A helix-borne phenylalanine, within reach of two of the nanobody's binding loops, marks the site considered here on a cyclin N-terminal domain-containing protein from Auriculariales sp. MPI-PUGE-AT-0066. All structures and outcomes below are computed, and none has been measured.

Target sequence: MKLEYHRLASKLALYLKPIAKYCATFIADLGSSPNSEKLVDYIVWSIRRTRLRAWRGTACGALILLGRLKEQSQIVVGGSVWRSGRRVWILAFMLAGKSLVDNCFDQQAWAEMAKTMMTREMLDRLEREWCRTLDWRLVITEAERSQFSRM

Starting nanobody: QVQLQESGGGLVQAGGSLRLSCAASGRSFSLLSMGWFRQAPGKEREFVTAINWLGNYTNYADSVKGRFTISRDNAKNTAYLQMNSLKPEDTAVYYCAGRYVLISRSDEEYPYWGQGTQVTVSS

Co-folded model of the target and the binder:
Amino acid sequence: MKLEYHRLASKLALYLKPIAKYCATFIADLGSSPNSEKLVDYIVWSIRRTRLRAWRGTACGALILLGRLKEQSQIVVGGSVWRSGRRVWILAFMLAGKSLVDNCFDQQAWAEMAKTMMTREMLDRLEREWCRTLDWRLVITEAERSQFSRM
Amino acid sequence: QVQLQESGGGLVQAGGSLRLSCAASGRSFSLLSMGWFRQAPGKEREFVTAINWLGNYTNYADSVKGRFTISRDNAKNTAYLQMNSLKPEDTAVYYCAGRYVLISRSDEEYPYWGQGTQVTVSS
Repeated sequence: MKLEYHRLASKLALYLKPIAKYCATFIADLGSSPNSEKLVDYIVWSIRRTRLRAWRGTACGALILLGRLKEQSQIVVGGSVWRSGRRVWILAFMLAGKSLVDNCFDQQAWAEMAKTMMTREMLDRLEREWCRTLDWRLVITEAERSQFSRM
Repeated sequence: QVQLQESGGGLVQAGGSLRLSCAASGRSFSLLSMGWFRQAPGKEREFVTAINWLGNYTNYADSVKGRFTISRDNAKNTAYLQMNSLKPEDTAVYYCAGRYVLISRSDEEYPYWGQGTQVTVSS
């Protein structure tokens, strides 16, 4: 019987929805797409799909990276990728995951999660572009993460 | 893109109270962390307090802890600084600052700034 697994999955979904809603709101503010239930559901799904031990930290890291990008404005000004909230989310989540979690997914696995929204080649190009825009400042410190964990 | 405007400054006697407001233009306020900094004549700008975008994490400079309270009202796109038990040493131009998501004690980390409001505490 898998009762304990279902209870843990229910607790994770309960905690993920508020964070996913804030992520979707932030993405909508960046001018990409309206905050929608489809985007919120995709965010929840993507976090659960990766099965990261540090899922809270990785989602928090994605928001931090999006904030850095917004303050620098270069991708928002020049990119049509911002029309898709799901593209924005998966790129931020991937970068945060690579920064915070050692080798949780290889690049092909990320491409499979994003395949309905972009090709592998587009994913790789946008990753390089976002790293360049962030001036390769992908480190998310413990002090930065702790601001979210007190929620 | 984000514009910040302070209000509520003025002259107050020592021991008194004053409430500063920082209004943000645009719809992004709910994602901004807000900070207050101050600069007295002849001194460097110093950190006073900050509140994160969710409102659940705050930080206070030791010199104001217990006397000042930062808060936010996302429905009004406004952050507040309640200043109690004011001292002549609190006399300064007070600035609100904003950045996405995280607070910082370093003014260099904040891209968005108001023009400042004068607070003068007389003895």

Numbering runs sequentially along each chain, without an antibody scheme. The phenylalanine is target Phe26. Substitutions are always in the nanobody, and each mutant is built on and compared with the baseline, the best design so far.

## Leu31 and Tyr100

The first mutant changes Leu31 to Ile in CDR1 and Tyr100 to Asp in CDR3. The leucine rests on target Phe26 and Asp29, while the tyrosine lies against target Phe26, Gly67, Lys70 and Glu71, hydrogen-bonding to Glu71 through its backbone. Predicted affinity falls sharply, and no reliable binding arrangement emerges. Replacing a broad ring with a negative charge near Glu71 is a plausible cause, although Ile31 may contribute.

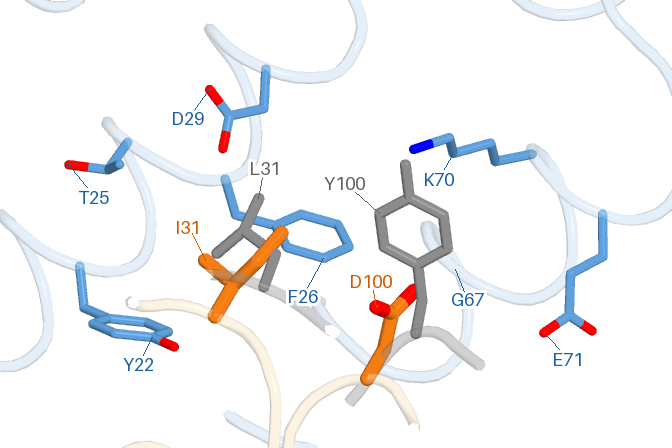
Tyr100 to Asp and Leu31 to Ile near target Phe26, Asp29 and Glu71, with old side chains gray, new ones orange and target residues blue. Dashes in these pictures mark polar contacts in a single prediction; the text goes by what most predictions agree on, which may be fewer bonds.

## Asn56 and Arg99

Asn56 to Met in CDR2 accompanies Arg99 to Tyr in CDR3. The asparagine grazes target Gln147, Arg150 and Met151, and the arginine grazes target Glu71. This mutant is expected to be a weaker binder, and its placement is uncertain. Such faint original contacts explain little, though losing a positive charge near Glu71 could matter.

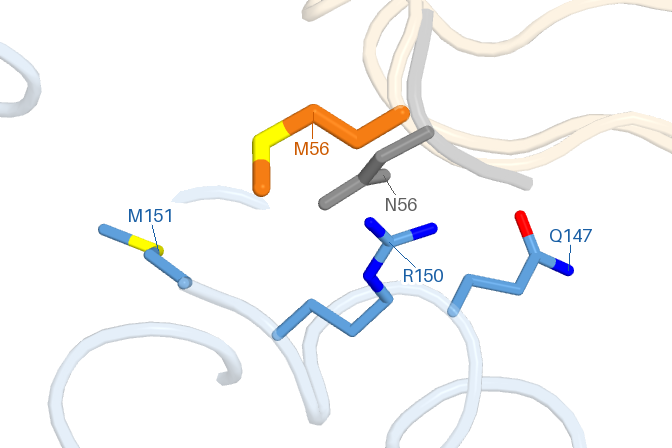
Asn56 to Met beside target Gln147, Arg150 and Met151.

## Leu31 and Leu102

Leu31 to Phe, beside target Phe26 and Asp29, is paired with Leu102 to Arg in CDR3. Leu102 nestles among target Ile64, Glu144, Gln147 and Phe148. Predicted binding is much weaker, with no dependable model of the complex. A long, charged side chain probably fits poorly between Ile64 and Phe148, and Phe31 may add crowding.

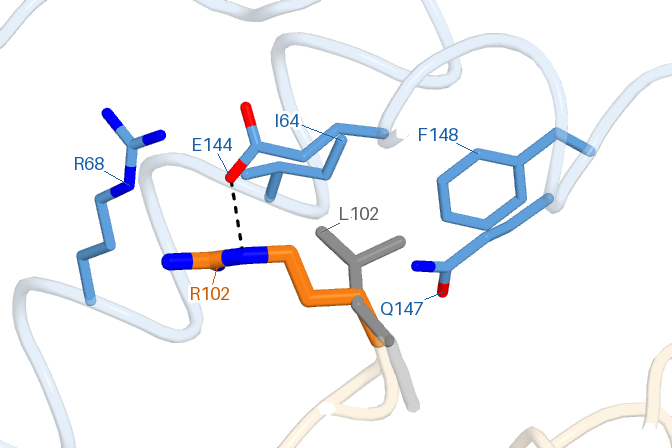
Leu102 to Arg among target Ile64, Glu144, Gln147 and Phe148.

## Arg99 and Tyr112

Arg99 to Thr and Tyr112 to Arg alter CDR3 residues that only brush the target, the former at Glu71 and the latter at Lys70 and Glu71. The pair is computed to be highly unfavorable, and the nanobody cannot be placed with confidence. The contacts do not account for so large a loss; these residues may instead support the loop's shape.

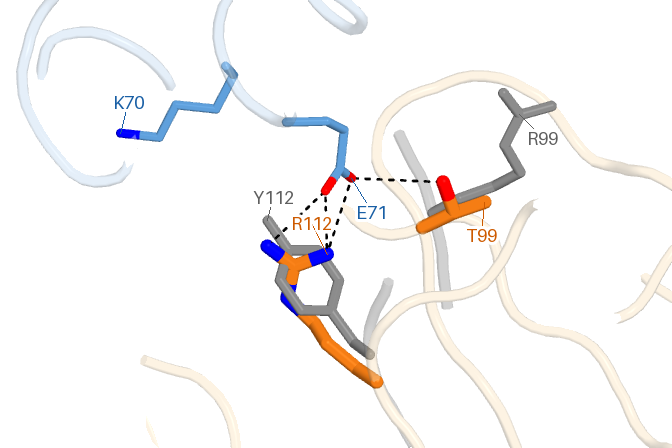
Arg99 to Thr and Tyr112 to Arg near target Lys70 and Glu71.

## Arg99 and Tyr100

Arg99 to Tyr now comes with Tyr100 to Gly, affecting the light contact with target Glu71 and the packing that stretches from target Phe26 to Glu71. Predicted affinity falls steeply, leaving no settled orientation. The loss exceeds that of the earlier Tyr99 mutant, suggesting that the ring at 100 matters, although the accompanying substitutions differ.

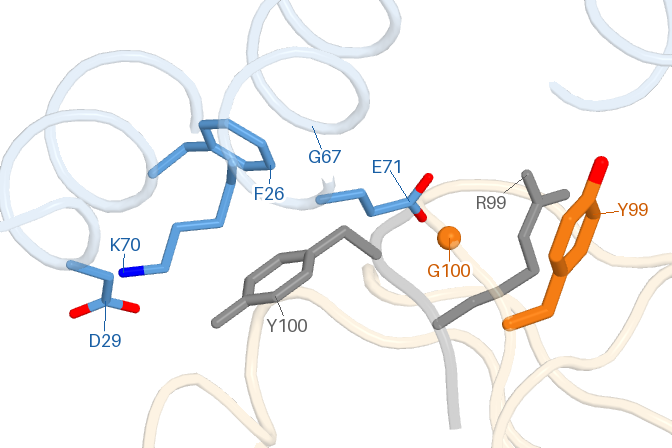
Tyr100 to Gly and Arg99 to Tyr near target Phe26, Lys70 and Glu71.

## Leu31, Leu54 and Tyr57

Leu31 to Gly is combined with two CDR2 substitutions, Leu54 to Phe and Tyr57 to Phe. Leu31 meets target Phe26 and Asp29, Leu54 meets target Met151, and Tyr57 meets target Gln147 and Arg150. The mutant is expected to be a much stronger binder and becomes the baseline.

Phe54 reaches target Tyr22 and Phe148 as well as Met151, Phe57 retains Gln147, and Gly31 only skims Phe26. Elsewhere in the nanobody, Ser28 gains a hydrogen bond to target Lys70, Ser30 settles against target Asp29, and Asn52 bonds to the backbone of target Gln147. The larger ring at 54 plausibly fills an aromatic patch while glycine lets CDR1 approach, but their contributions cannot be separated.

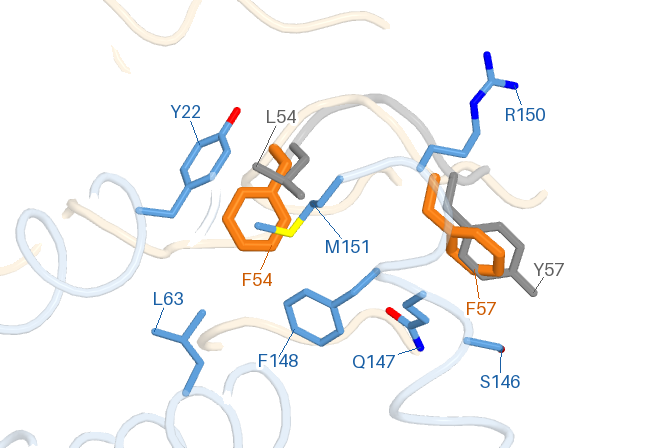
Leu54 to Phe and Tyr57 to Phe beside target Tyr22, Gln147, Phe148 and Met151.

## Ile103 and Pro111

In CDR3, Ile103 to Thr changes a residue whose backbone bonds to target Gln147, and Pro111 to Arg changes one resting on target Glu71. Predicted binding is far weaker.

Thr103 keeps the backbone bond and adds another to Gln147, Arg111 bonds to the backbone of Glu71, and nanobody Arg27 bonds to that of target Asp29. However, the Ser28 bond to target Lys70 disappears, as does the baseline's salt bridge from Arg99 to target Glu71. The new polar contacts may not repay the loss of proline's rigidity or isoleucine's nonpolar bulk.

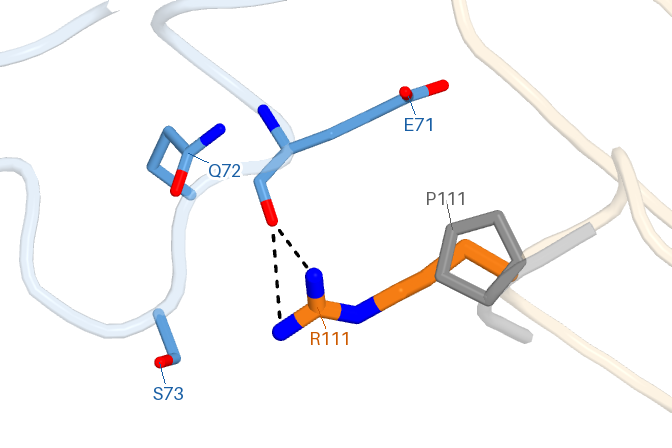
Pro111 to Arg near target Glu71, Gln72 and Ser73.

## Ser28, Trp53 and Arg99

This mutant carries Ser28 to Gly, Trp53 to Phe and Arg99 to His, one in each loop. Ser28 bonds to target Lys70, Trp53 lies on target Tyr22 and Phe26, and Arg99 pairs with target Glu71. The combination is computed to be strongly unfavorable.

Phe53 leaves Phe26 and contacts target Tyr22, Leu63 and Phe148, with a backbone bond to Tyr22. His99 offers Glu71 a hydrogen bond in place of the salt bridge, and Gly28 gives up Lys70. Nanobody Arg27 and Leu102 gain packing, but Ser30 leaves target Asp29. Reduced coverage of Phe26 is one possible cause among several.

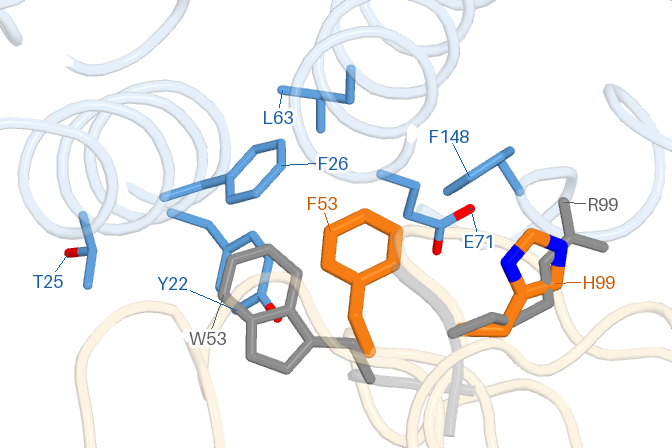
Trp53 to Phe and Arg99 to His near target Tyr22, Phe26, Leu63 and Glu71.

## Phe29, Asn52 and Tyr100

The substitutions are Phe29 to Val, Asn52 to Arg and Tyr100 to His. Phe29 scarcely reaches target Asp29, Asn52 bonds to the backbone of target Gln147, and Tyr100 spans target Phe26 to Glu71. Predicted affinity falls a long way, and no credible complex results. Histidine may be too small and polar to replace tyrosine, though arginine could also overfill position 52.

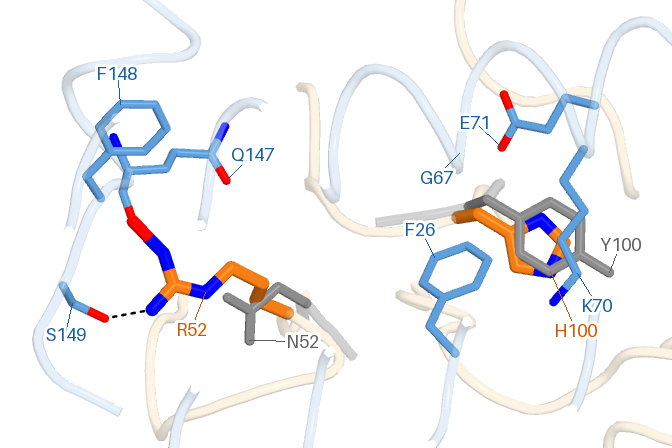
Tyr100 to His and Asn52 to Arg near target Phe26, Glu71 and Gln147.

## Arg27, Asn56 and Ile103

Arg27 to Tyr joins Asn56 to Asp and Ile103 to Asn. Arg27 hydrogen-bonds to target Ser32, Asn56 leans on target Arg150, and the Ile103 backbone bonds to target Gln147. A much weaker binder is expected.

Asp56 and Asn103 preserve those contacts, but Tyr27 finds no lasting partner and Ser28 loses its bond to target Lys70. CDR1 may be less well anchored, or a polar residue at 103 may again be costly.

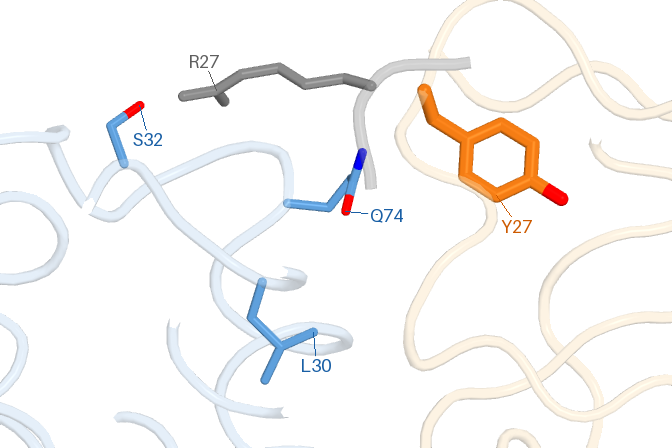
Arg27 to Tyr near target Leu30, Ser32 and Gln74.

## Ser28 and Phe29

Ser28 to Leu replaces the serine bonded to target Lys70, and Phe29 to Trp enlarges a residue at the fringe of target Asp29. Predicted binding is weaker. Leu28 lies against target Asp29 and Leu30 instead, Trp29 makes no consistent contact, and Asn52 loses its bond to target Gln147. The added bulk may shift the nanobody enough to disturb CDR2.

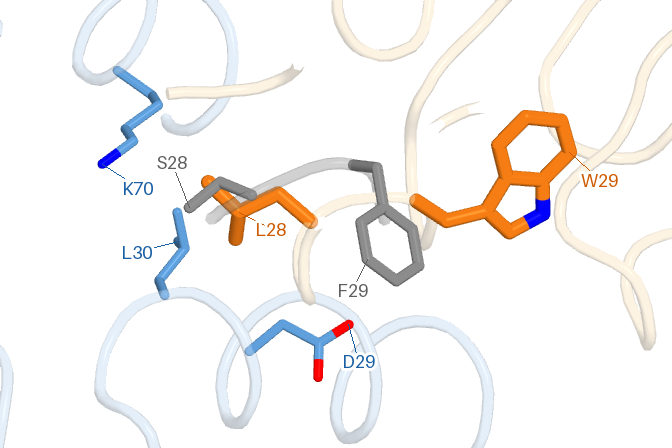
Ser28 to Leu and Phe29 to Trp near target Asp29, Leu30 and Lys70.

## Asn52 and Phe57

Asn52 to Gln and Phe57 to Ile both concern target Gln147, whose backbone bonds to the asparagine and against which the ring packs. The pair is computed to be unfavorable. Ile57 still touches Gln147 and Gln52 bonds to it, but no longer through the target backbone, and the Arg99 salt bridge is lost. The shorter amide may hold a better geometry.

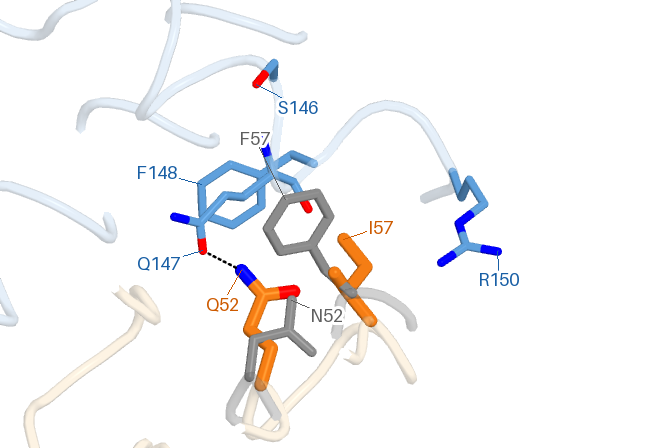
Phe57 to Ile and Asn52 to Gln beside target Gln147, Phe148 and Arg150.

## Ser28, Phe29 and Leu102

Here Ser28 to Lys and Phe29 to Tyr, next to target Lys70 and Asp29 respectively, accompany Leu102 to Pro. The leucine sits against target Ile64, Glu144 and Gln147. Predicted affinity falls markedly, and the binding mode is unresolved. Proline probably removes packing and constrains CDR3, while Lys28 may repel Lys70.

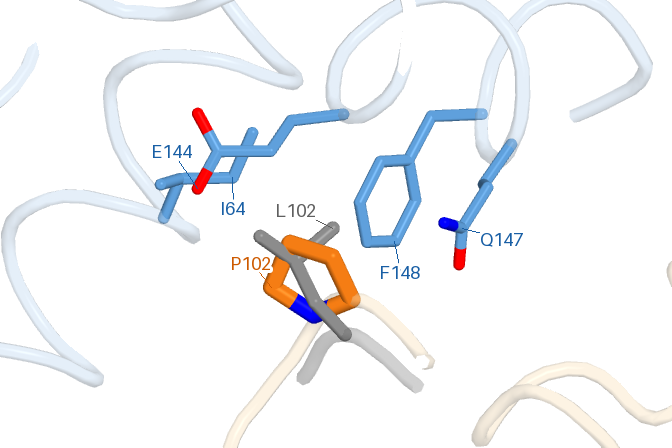
Leu102 to Pro among target Ile64, Glu144, Gln147 and Phe148.

## Phe29 and Ser30

Phe29 to Thr and Ser30 to Asn both face target Asp29, which the phenylalanine grazes and the serine packs against. Predicted binding is stronger, and both substitutions enter the baseline.

Thr29 remains marginal, while Asn30 reaches target Thr25 as well as Asp29. Small polar side chains may suit this polar stretch of helix. The Ser28 bond to target Lys70 is lost, so it appears dispensable.

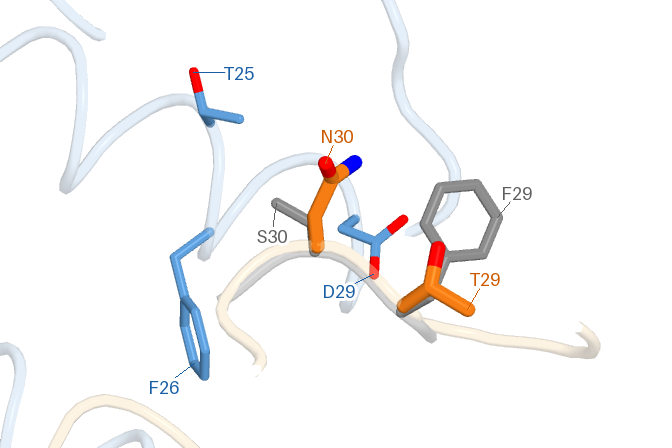
Ser30 to Asn and Phe29 to Thr near target Thr25, Phe26 and Asp29.

## Ser28 and Val101

Ser28 to Thr is paired with Val101 to Met in CDR3. The serine now only skirts target Asp29 and Lys70, whereas the valine contacts target Phe26, Leu63, Ile64 and Phe148. Predicted affinity rises, and both substitutions are kept.

Thr28 packs against target Phe26, Asp29, Leu30 and Lys70, and nanobody Thr29 and Asn30 form hydrogen bonds to Asp29. Met101 keeps the valine's partners except Phe148. Trp53 loses target Leu63, and the Arg99 salt bridge goes. Closer seating of CDR1 plausibly outweighs these losses, although Met101 may share the credit.

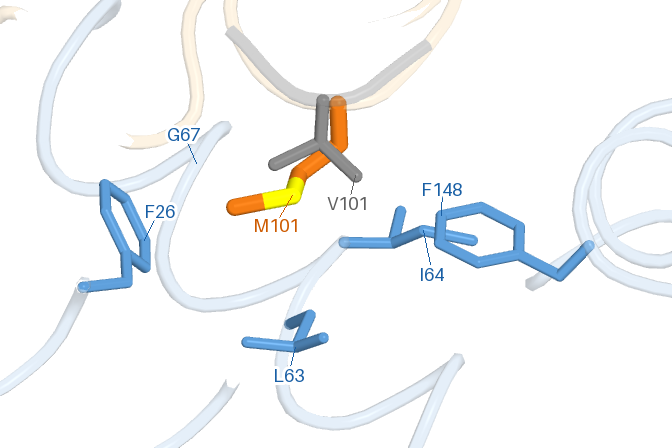
Val101 to Met among target Phe26, Leu63, Ile64 and Phe148.

This last mutant is the best design overall, with a confidently modelled interface and much stronger predicted binding than the starting nanobody.

Final nanobody: QVQLQESGGGLVQAGGSLRLSCAASGRTTNGLSMGWFRQAPGKEREFVTAINWFGNFTNYADSVKGRFTISRDNAKNTAYLQMNSLKPEDTAVYYCAGRYMLISRSDEEYPYWGQGTQVTVSS

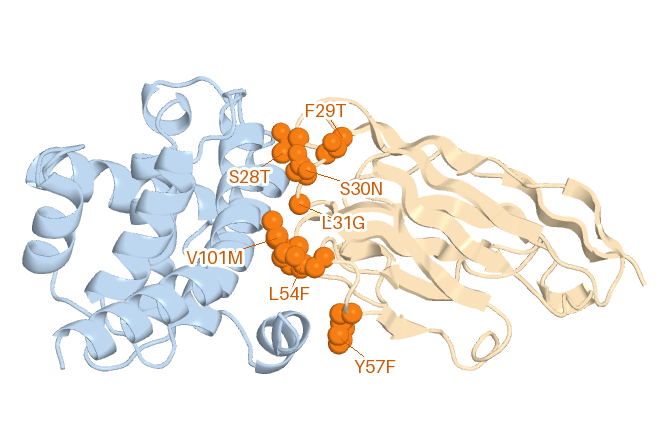
The final complex, with the target pale blue, the nanobody pale orange and side chains that differ from the start as orange spheres.

The predictions favor a nonpolar core around target Phe26, supplied by nanobody Trp53, Tyr100 and Met101, with Leu102 against target Ile64 and Phe54 among target Tyr22, Phe148 and Met151. Around target Asp29 they favor compact polar residues, Thr28, Thr29 and Asn30, followed by Gly31. Target Gln147 is held by Asn52, Phe57 and the Ile103 backbone, while Arg27 and Pro111 meet target Ser32 and Glu71 at the margins.

Predicted binding is weaker in mutants that replace Tyr100 or Arg99, put charge or proline at 102, make 103 polar, lengthen Asn52, or place bulky new side chains at 28, 29 or 31. Because every substitution came with others, these preferences are inferred from combinations, and close packing appears a better guide than any single hydrogen bond or salt bridge.